The target was the oxidative damage protection protein from Gemmatimonadota.

Target sequence: MEQSAEGRVSDSSTFDYRKSATVTPFECRRHPGEDRPALSAPPFKNDLGERIQRNICADCWKDWLTHQTVLMNHFGLDPRKKQSRDFLYEQLRAVLFDEGEVASVDTSQQGSIG

Starting nanobody sequence: QVQLQESGGGLVQAGGSLRLSCAASGRTFSRYAMGWFRQAPGKEREFVAAVLPSGGSTYYADSVKGRFTISRDNAKNTVFLQMNSLKPEDTAVYYCAGDENPLHIEDEEEIEYWGKGTQVTVSS

Backbone model:
Amino acid sequence: MEQSAEGRVSDSSTFDYRKSATVTPFECRRHPGEDRPALSAPPFKNDLGERIQRNICADCWKDWLTHQTVLMNHFGLDPRKKQSRDFLYEQLRAVLFDEGEVASVDTSQQGSIG
Amino acid sequence: QVQLQESGGGLVQAGGSLRLSCAASGRTFSRYAMGWFRQAPGKEREFVAAVLPSGGSTYYADSVKGRFTISRDNAKNTVFLQMNSLKPEDTAVYYCAGDENPLHIEDEEEIEYWGKGTQVTVSS
Repeated sequence: MEQSAEGRVSDSSTFDYRKSATVTPFECRRHPGEDRPALSAPPFKNDLGERIQRNICADCWKDWLTHQTVLMNHFGLDPRKKQSRDFLYEQLRAVLFDEGEVASVDTSQQGSIG
Repeated sequence: QVQLQESGGGLVQAGGSLRLSCAASGRTFSRYAMGWFRQAPGKEREFVAAVLPSGGSTYYADSVKGRFTISRDNAKNTVFLQMNSLKPEDTAVYYCAGDENPLHIEDEEEIEYWGKGTQVTVSS
């Protein structure tokens, strides 16, 4: 009811010239079939960031950020060093997109991702 | 919307100490990576120190390592920078910064939140 200030709410899509082409609804690849919020912007200004925005819901992204911090603390990763960032990008792809090996860390306390 | 406000700056003699504070309001502070940057007159803003959410890992620029200590108090939504053994070259405006993604600490232009800065002047 309160969509855009033009929300019209008005019905809408019958005459919405902003979106004249069919748009595929967002679906989180980790929660298929569930109604989950997408990220409002890519988390990185690159192709990986756009891929994450299109495929990973905001809840899964927050869980990833928590896991990323666990990895950084556990392995002593310094975000200013390229090797540390490369490892984290590899782990991101392994965990969120099943591309590669997930590193072993103790997540017995809680790991909605791991 | 998060707002960051620094305090604790001032004039101090070389060899002295100051403690900067940065109060955050608005959002959950505990999930943010927090840091300090500084800008001397005529120079580009540079990284000083950062502290991760959870766990509390810290990182320092080489020029301040061993002299400065960053810490955070999540219950008070506050980040601190303890500055010891101050030198005239530490004179700068010090800015608090925060971002939900720790990787953005390296890339100043991607950092989402900045404080207004507090002046630190170290006299010889």

All structures and binding changes described here come from a prediction model and its scoring of each interface, and none was measured.

## Design 1: G55S and G56L

Two adjacent glycines in the binder's CDR2 were replaced together. G55 had grazed target N73, while G56 had no lasting contact. The design was inferior by the score, so the starting nanobody remained the current lead. Neither new side chain engaged the target. The loop may have lost a conformation that glycine allowed, but the two mutations were not separated.

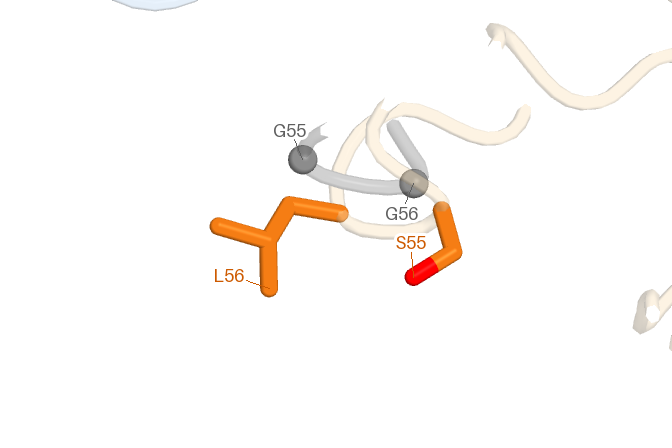
G55S and G56L, with the old binder overlaid on the new pose, old side chains in gray and new in orange; target residues, blue in close-ups, are too distant to appear here. Each close-up shows one of several predicted models, with close polar atoms joined by dashes; the text follows the consensus of the predictions, so the two can differ.

## Design 2: E100W

In CDR3, tryptophan replaced E100, which had only brushed target L65. The calculation strongly disfavored the change. W100 found no stable partner, and the interface shifted: binder Y59, N101 and L103 lost their packing against target L77, L65 and P79, respectively. Binder Y32 and H104 picked up target L65 and F44, but binder K65 came near the similarly charged target R80. The large ring probably disturbed the way CDR3 sat.

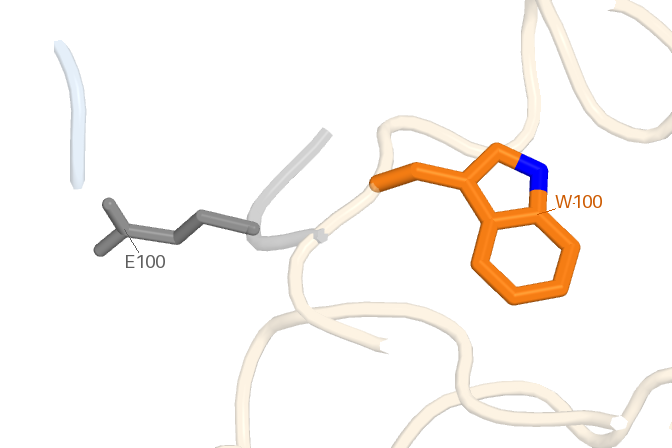
E100W, with the old binder overlaid on the new pose and no target residue near enough to draw.

## Design 3: S54Y

Binder S54, a CDR2 residue in marginal contact with target T69 and N73, became tyrosine. The result was expected to be a weaker binder than the current lead. Both Y54 and its neighbor P53 now rested against target T69, so added contact was not enough. A bulky ring may fit poorly beside this polar stretch of helix.

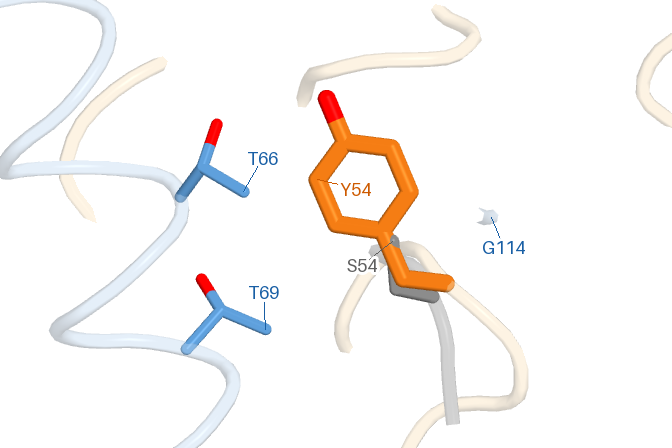
S54Y beside target T66, T69 and G114.

## Design 4: I105L

This mutation exchanged I105 in CDR3, which had no consistent contact with the target, for its isomer leucine. The score was essentially unchanged, and the current lead was kept. L105 did not engage the target either, which probably explains why moving a side-chain branch mattered so little.

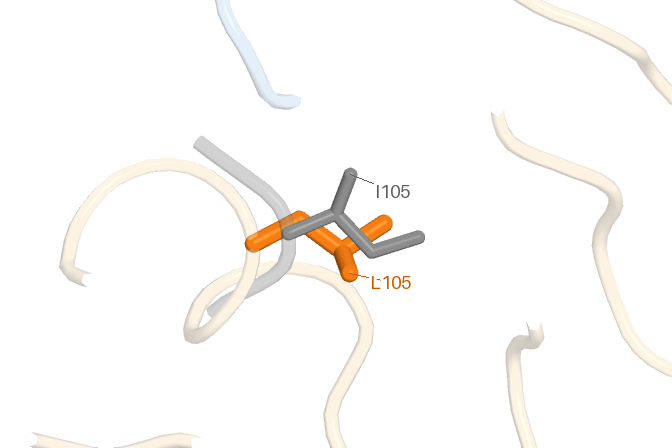
I105L, with no target residue within drawing range.

## Design 5: S57I

Isoleucine replaced S57 in CDR2, which had formed a hydrogen bond with target N73. By the model, this design was much less likely to bind. I57 still lay against N73, but the hydrogen bond was gone. The likely cost was presenting a branched hydrocarbon to an amide that had been paired with a small polar residue.

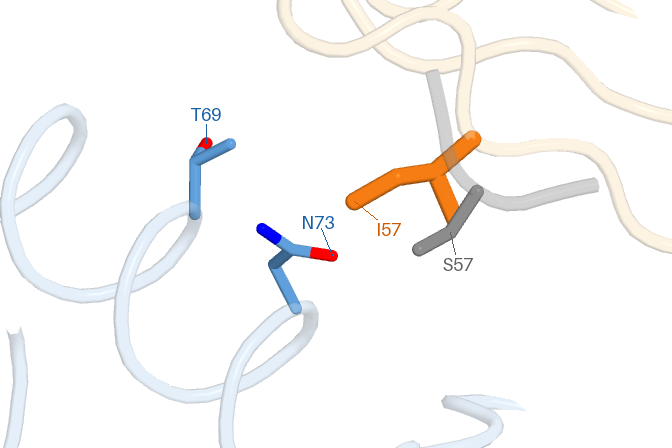
S57I with target T69 and N73.

## Design 6: R31Y

In CDR1, R31 had made only glancing contact with target K62 and was changed to tyrosine. The design was far inferior by the score. Y31 remained just as peripheral, while binder Y59 lost its packing with target L77 and binder L103 with target P79. A new backbone hydrogen bond from binder E109 to target K45 did not compensate. These distant changes suggest a shift of the whole binder, although the local contacts do not show why.

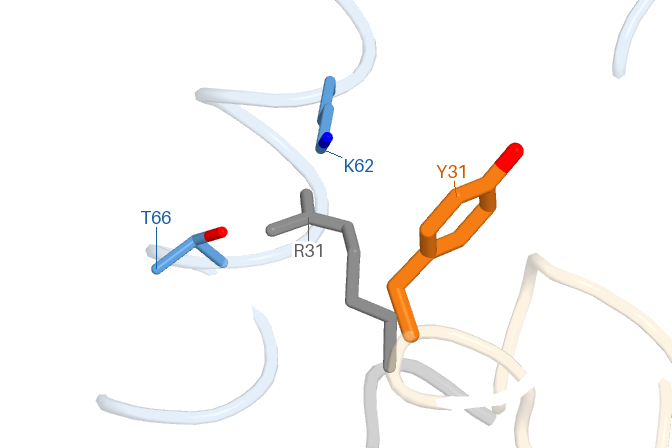
R31Y near target K62 and T66.

## Design 7: H104Y

Binder H104 in CDR3, hydrogen-bonded to the backbone of target P43, was mutated to tyrosine. The calculation disfavored it relative to the current lead. Y104 kept the bond, binder P53 gained contact with target T69, and binder E110 formed a salt bridge with target K45. However, binder L103 came away from target F44. Accommodating the longer side chain may have cost hydrophobic packing worth more than those gains.

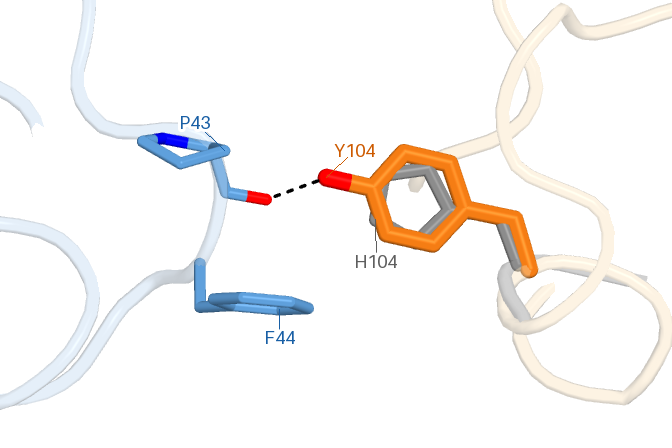
H104Y with target P43 and F44.

## Design 8: G55L

Leucine was placed at CDR2 position 55, where glycine had skimmed target N73. The model rated the design about as likely to bind as the current lead, and it was not adopted. L55 made no lasting contact, suggesting that the position had room for a side chain but offered a hydrophobic one nothing useful.

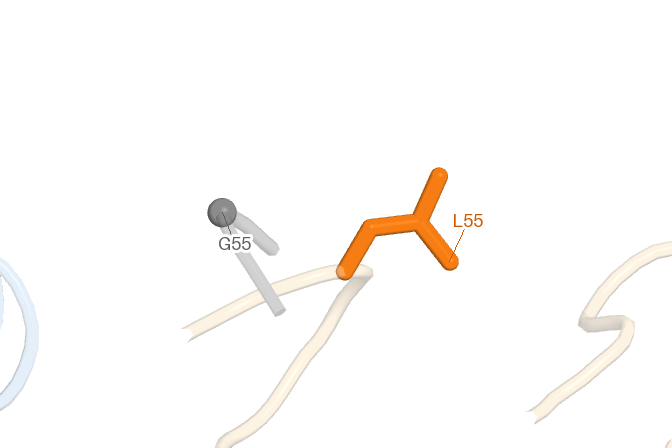
G55L, with the old binder superposed on the new pose and no target residue close enough to show.

## Design 9: P53V

Valine replaced P53, a CDR2 proline at the edge of contact with target T69. This variant was expected to be a much weaker binder. The model could not place it reliably on the target, so no new contacts could be read. Proline restricts the backbone, and its value here may lie in holding the shape of CDR2.

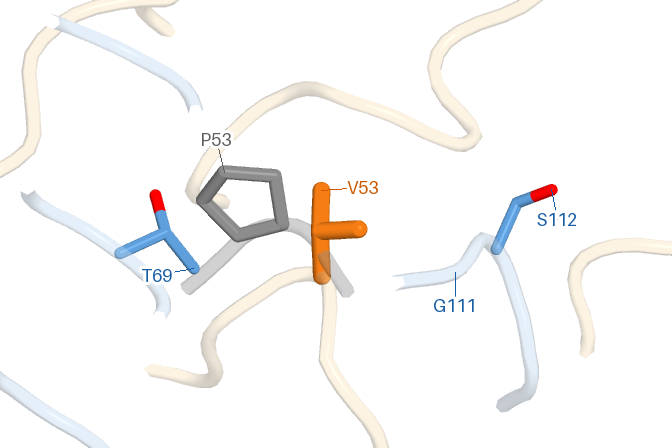
P53V with target T69, G111 and S112.

## Design 10: G55K and P102Y

Mutations in two loops were combined. Binder G55 in CDR2 had lightly touched target N73, and P102 in CDR3 had rested on target M72. The pair was heavily disfavored by the calculation, and the binding arrangement became uncertain. Replacing a compact, rigid contact residue with tyrosine is a plausible cause, though the lysine could also have contributed.

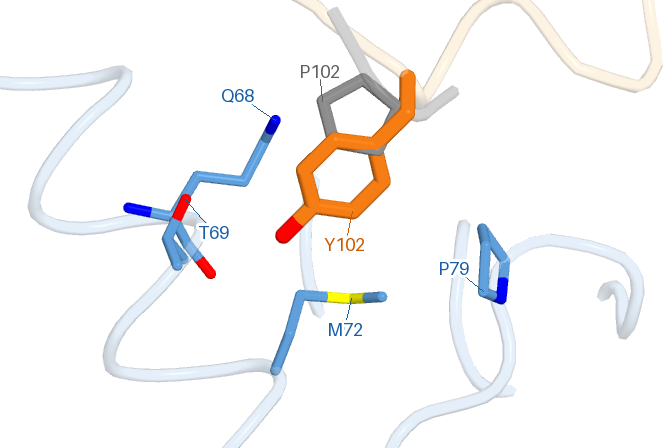
P102Y among target Q68, T69, M72 and P79.

## Design 11: Y59T and I105L

Binder Y59 in CDR2 had lain across target L77, D78 and P79 and hydrogen-bonded to the L77 backbone. It became threonine, while the noncontacting I105 in CDR3 became leucine. The design was superior by the score and became the current lead, carrying both mutations forward.

T59 packed against target D78 and hydrogen-bonded to it, while L105 stayed out of contact. Because I105L alone had been neutral, Y59T probably supplied the gain. A short hydroxyl side chain paired with the aspartate appeared to suit this target loop better than a broad ring.

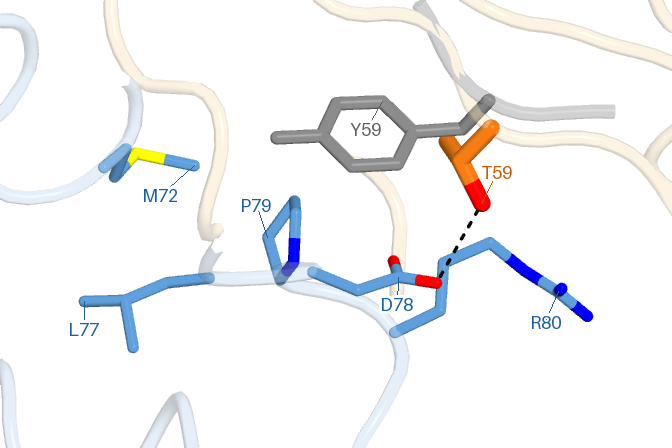
Y59T with target M72 and the loop from L77 to R80.

## Design 12: P53R

In the new lead, binder P53 sat at the fringe of target T69 and N73, and it was changed to arginine. The model judged the result far less likely to bind. R53 reached target T66, packing against it and forming a hydrogen bond, while binder R31 lost its own bond to T66. As with valine, losing proline's constraint on the loop may have been the main cost.

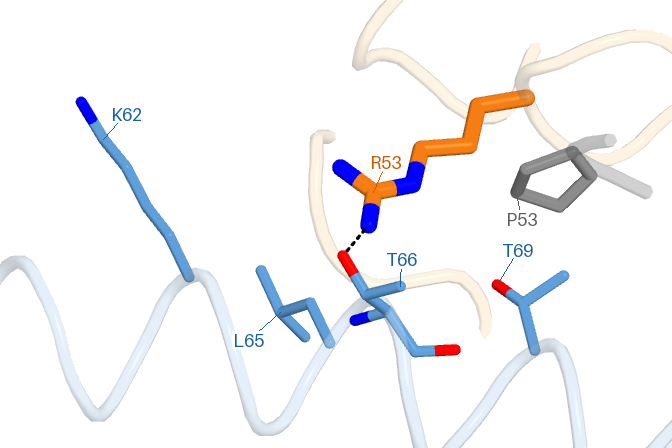
P53R facing target K62, L65, T66 and T69.

## Design 13: G55N

Asparagine replaced binder G55, which still only grazed target N73. The calculation favored this design, and it became the current lead. N55 had no persistent target contact in this structure, but binder L103 gained packing against target L88. An indirect adjustment of the pose is possible, though the contacts at position 55 do not explain the gain.

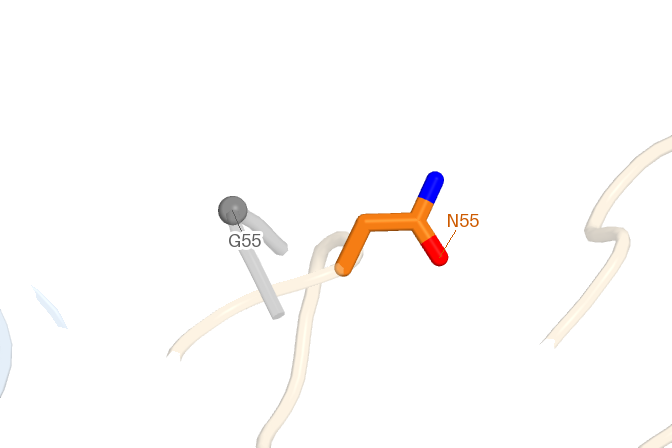
G55N, with the old binder laid over the new pose and the target too far away to draw.

## Design 14: R31W and H104L

Two polar binder residues were made hydrophobic. R31 had been loosely adjacent to target K62 and T66, while H104 had bonded to the backbone of target P43 and leaned on F44. A much weaker binder than the current lead was expected, and no dependable complex emerged. Leucine cannot form a side-chain hydrogen bond, and an aromatic residue at position 31 had already fared badly, so either mutation could have been responsible.

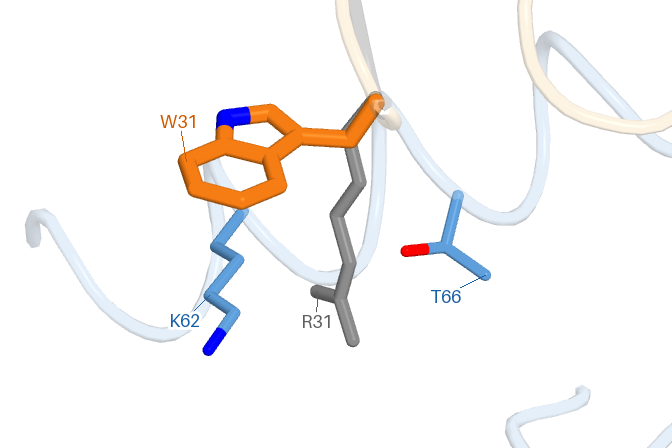
R31W near target K62 and T66, with the variant overlaid on the earlier design's pose.

## Design 15: L52K and L103Y

Two binder leucines were changed. L52 in CDR2 had contacted target M72 and P79, and L103 in CDR3 had nestled among target F44, R85, L88 and Y89. By the score, the design was greatly inferior. Its placement was too uncertain to interpret. A charge against a nonpolar patch and a larger ring in a space that fitted leucine could each be costly, but neither was tested alone.

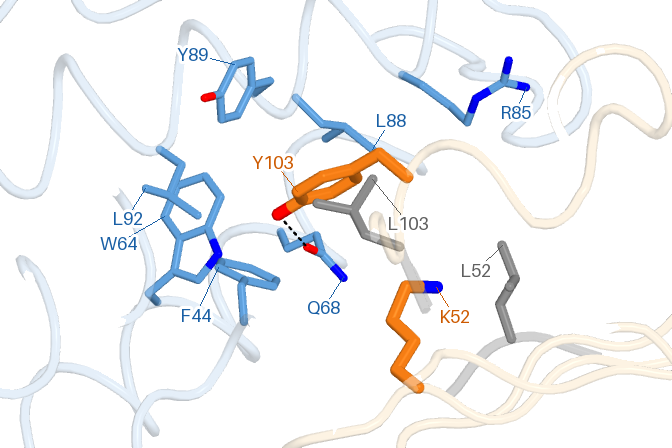
L103Y and L52K, with target residues including F44, R85, L88 and Y89.

## Design 16: S54G and E106D

Both mutations shortened a binder side chain. S54 in CDR2 had no regular contact in the current lead, whereas E106 in CDR3 lay against target R80 and R85 and formed salt bridges with both. The design was more likely to bind, by the model, and took over as the current lead.

D106 retained both salt bridges and the packing with R85, and the backbone of binder L105 gained a hydrogen bond to target R80. G54 lightly touched target T69 and N73. The shorter acid may have drawn CDR3 closer, and glycine may have eased CDR2 against the helix, but the credit could not be divided.

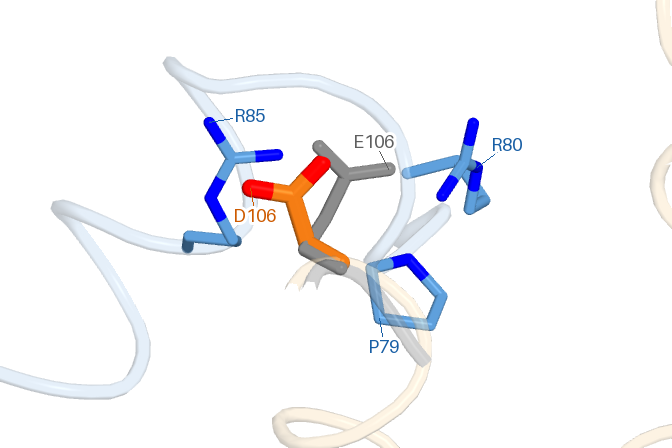
E106D with target P79, R80 and R85.

## Design 17: D106Q

Neutral glutamine replaced binder D106, the salt-bridge partner of target R80 and R85. The variant was expected to be a weaker binder than the current lead. Q106 lay against both arginines but lost the ionic pairing. The backbone bond from binder L105 to target R80 also disappeared, as did the contact of binder L103 with target Q68. This suggests that the negative charge mattered beyond simply filling the space.

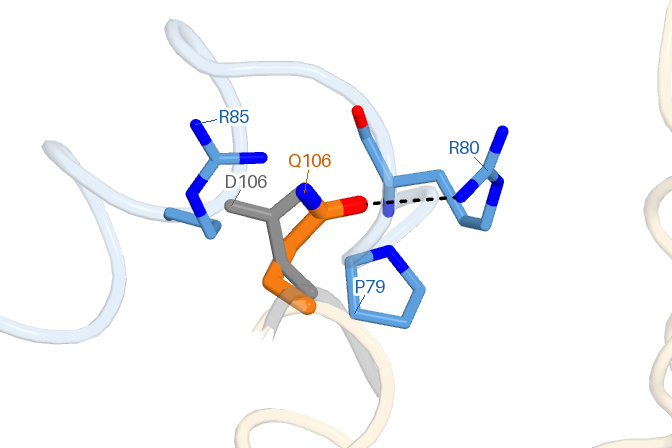
D106Q with target P79, R80 and R85.

## Design 18: P53L and N101W

Binder P53, in slight contact with target T69 and N73, became leucine. N101 in CDR3, which had packed against target L65 and hydrogen-bonded to Q68, became tryptophan. The calculation disfavored the combination by a wide margin and gave no trustworthy pose. Earlier results suggest that losing the proline could have been enough, so the effect of the tryptophan remained unknown.

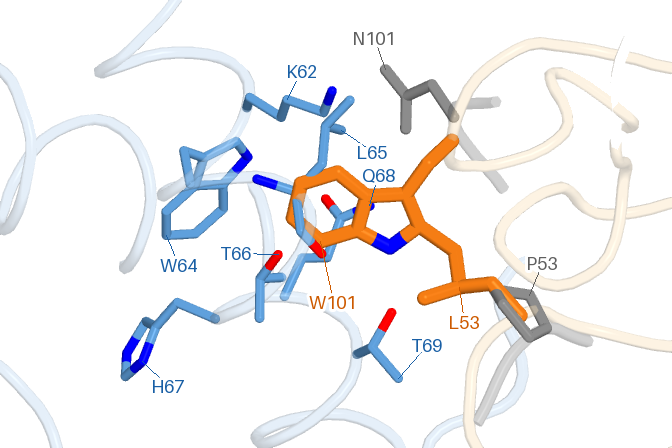
N101W and P53L near target L65, T66, Q68 and T69, with the variant overlaid on the earlier design's pose.

## Design 19: N55F and L105W

Aromatic residues were introduced at two binder positions. In the current lead, N55 had come to rest against target N73 and hydrogen-bond to it, while L105 bonded to target R80 through its backbone. The design was inferior by the score and was not kept. F55 still touched N73 but lost the hydrogen bond. W105 preserved the backbone bond, yet binder D106 lost its salt bridge to R80. Either polar loss could account for the decline.

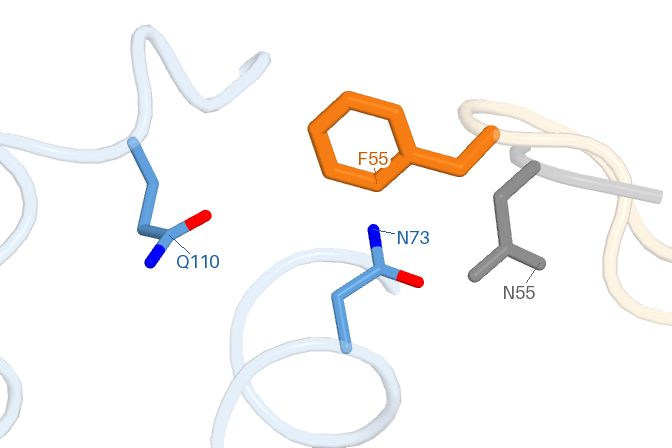
N55F with target N73 and Q110.

## The resulting nanobody and the target's preferences

Design 16 was the best overall, carrying S54G, G55N, Y59T, I105L and E106D. It was far superior to the starting nanobody by the score, and its interface was predicted with confidence.

Final sequence: QVQLQESGGGLVQAGGSLRLSCAASGRTFSRYAMGWFRQAPGKEREFVAAVLPGNGSTTYADSVKGRFTISRDNAKNTVFLQMNSLKPEDTAVYYCAGDENPLHLDDEEEIEYWGKGTQVTVSS

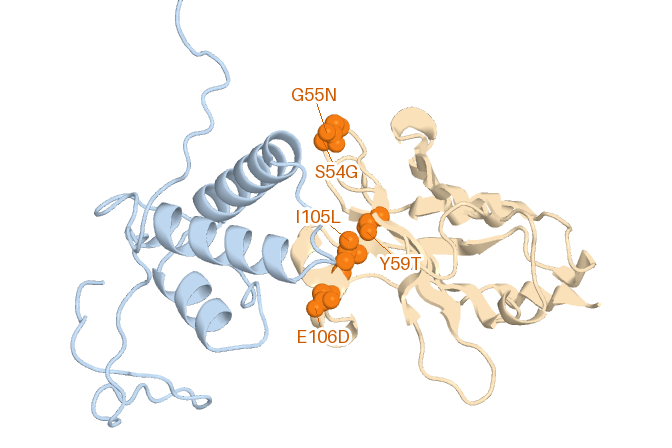
The whole final complex, with the target in pale blue, the binder in pale orange and side chains that differ from the start as orange spheres.

The predictions favored a compact hydrophobic center, with binder L103 among target F44, Q68, R85, L88 and Y89, and binder L52 and P102 against target M72 and P79. Beside it, they favored an acid at binder position 106, aspartate in the best design, to pair with target R80 and R85. Framework F47 and the backbone of binder L105 also held R80.

Around that center, the preferred residues were mostly polar. Binder T59 bonded to target D78, N55 to target N73, N101 to target Q68, H104 to the backbone of target P43, and R31 to target T66, while binder E109 and E110 engaged target K45. CDR2 fared best with proline at 53 and small residues at 54, 56 and 57, although S57 no longer showed its original hydrogen bond in the final complex.

The calculations argued against replacing binder P53, neutralizing position 106 or making position 57 hydrophobic. Every design that introduced an aromatic residue was also disfavored, though several carried a second mutation. Overall, the model favored modest side chains with well-matched polar partners around an undisturbed hydrophobic center.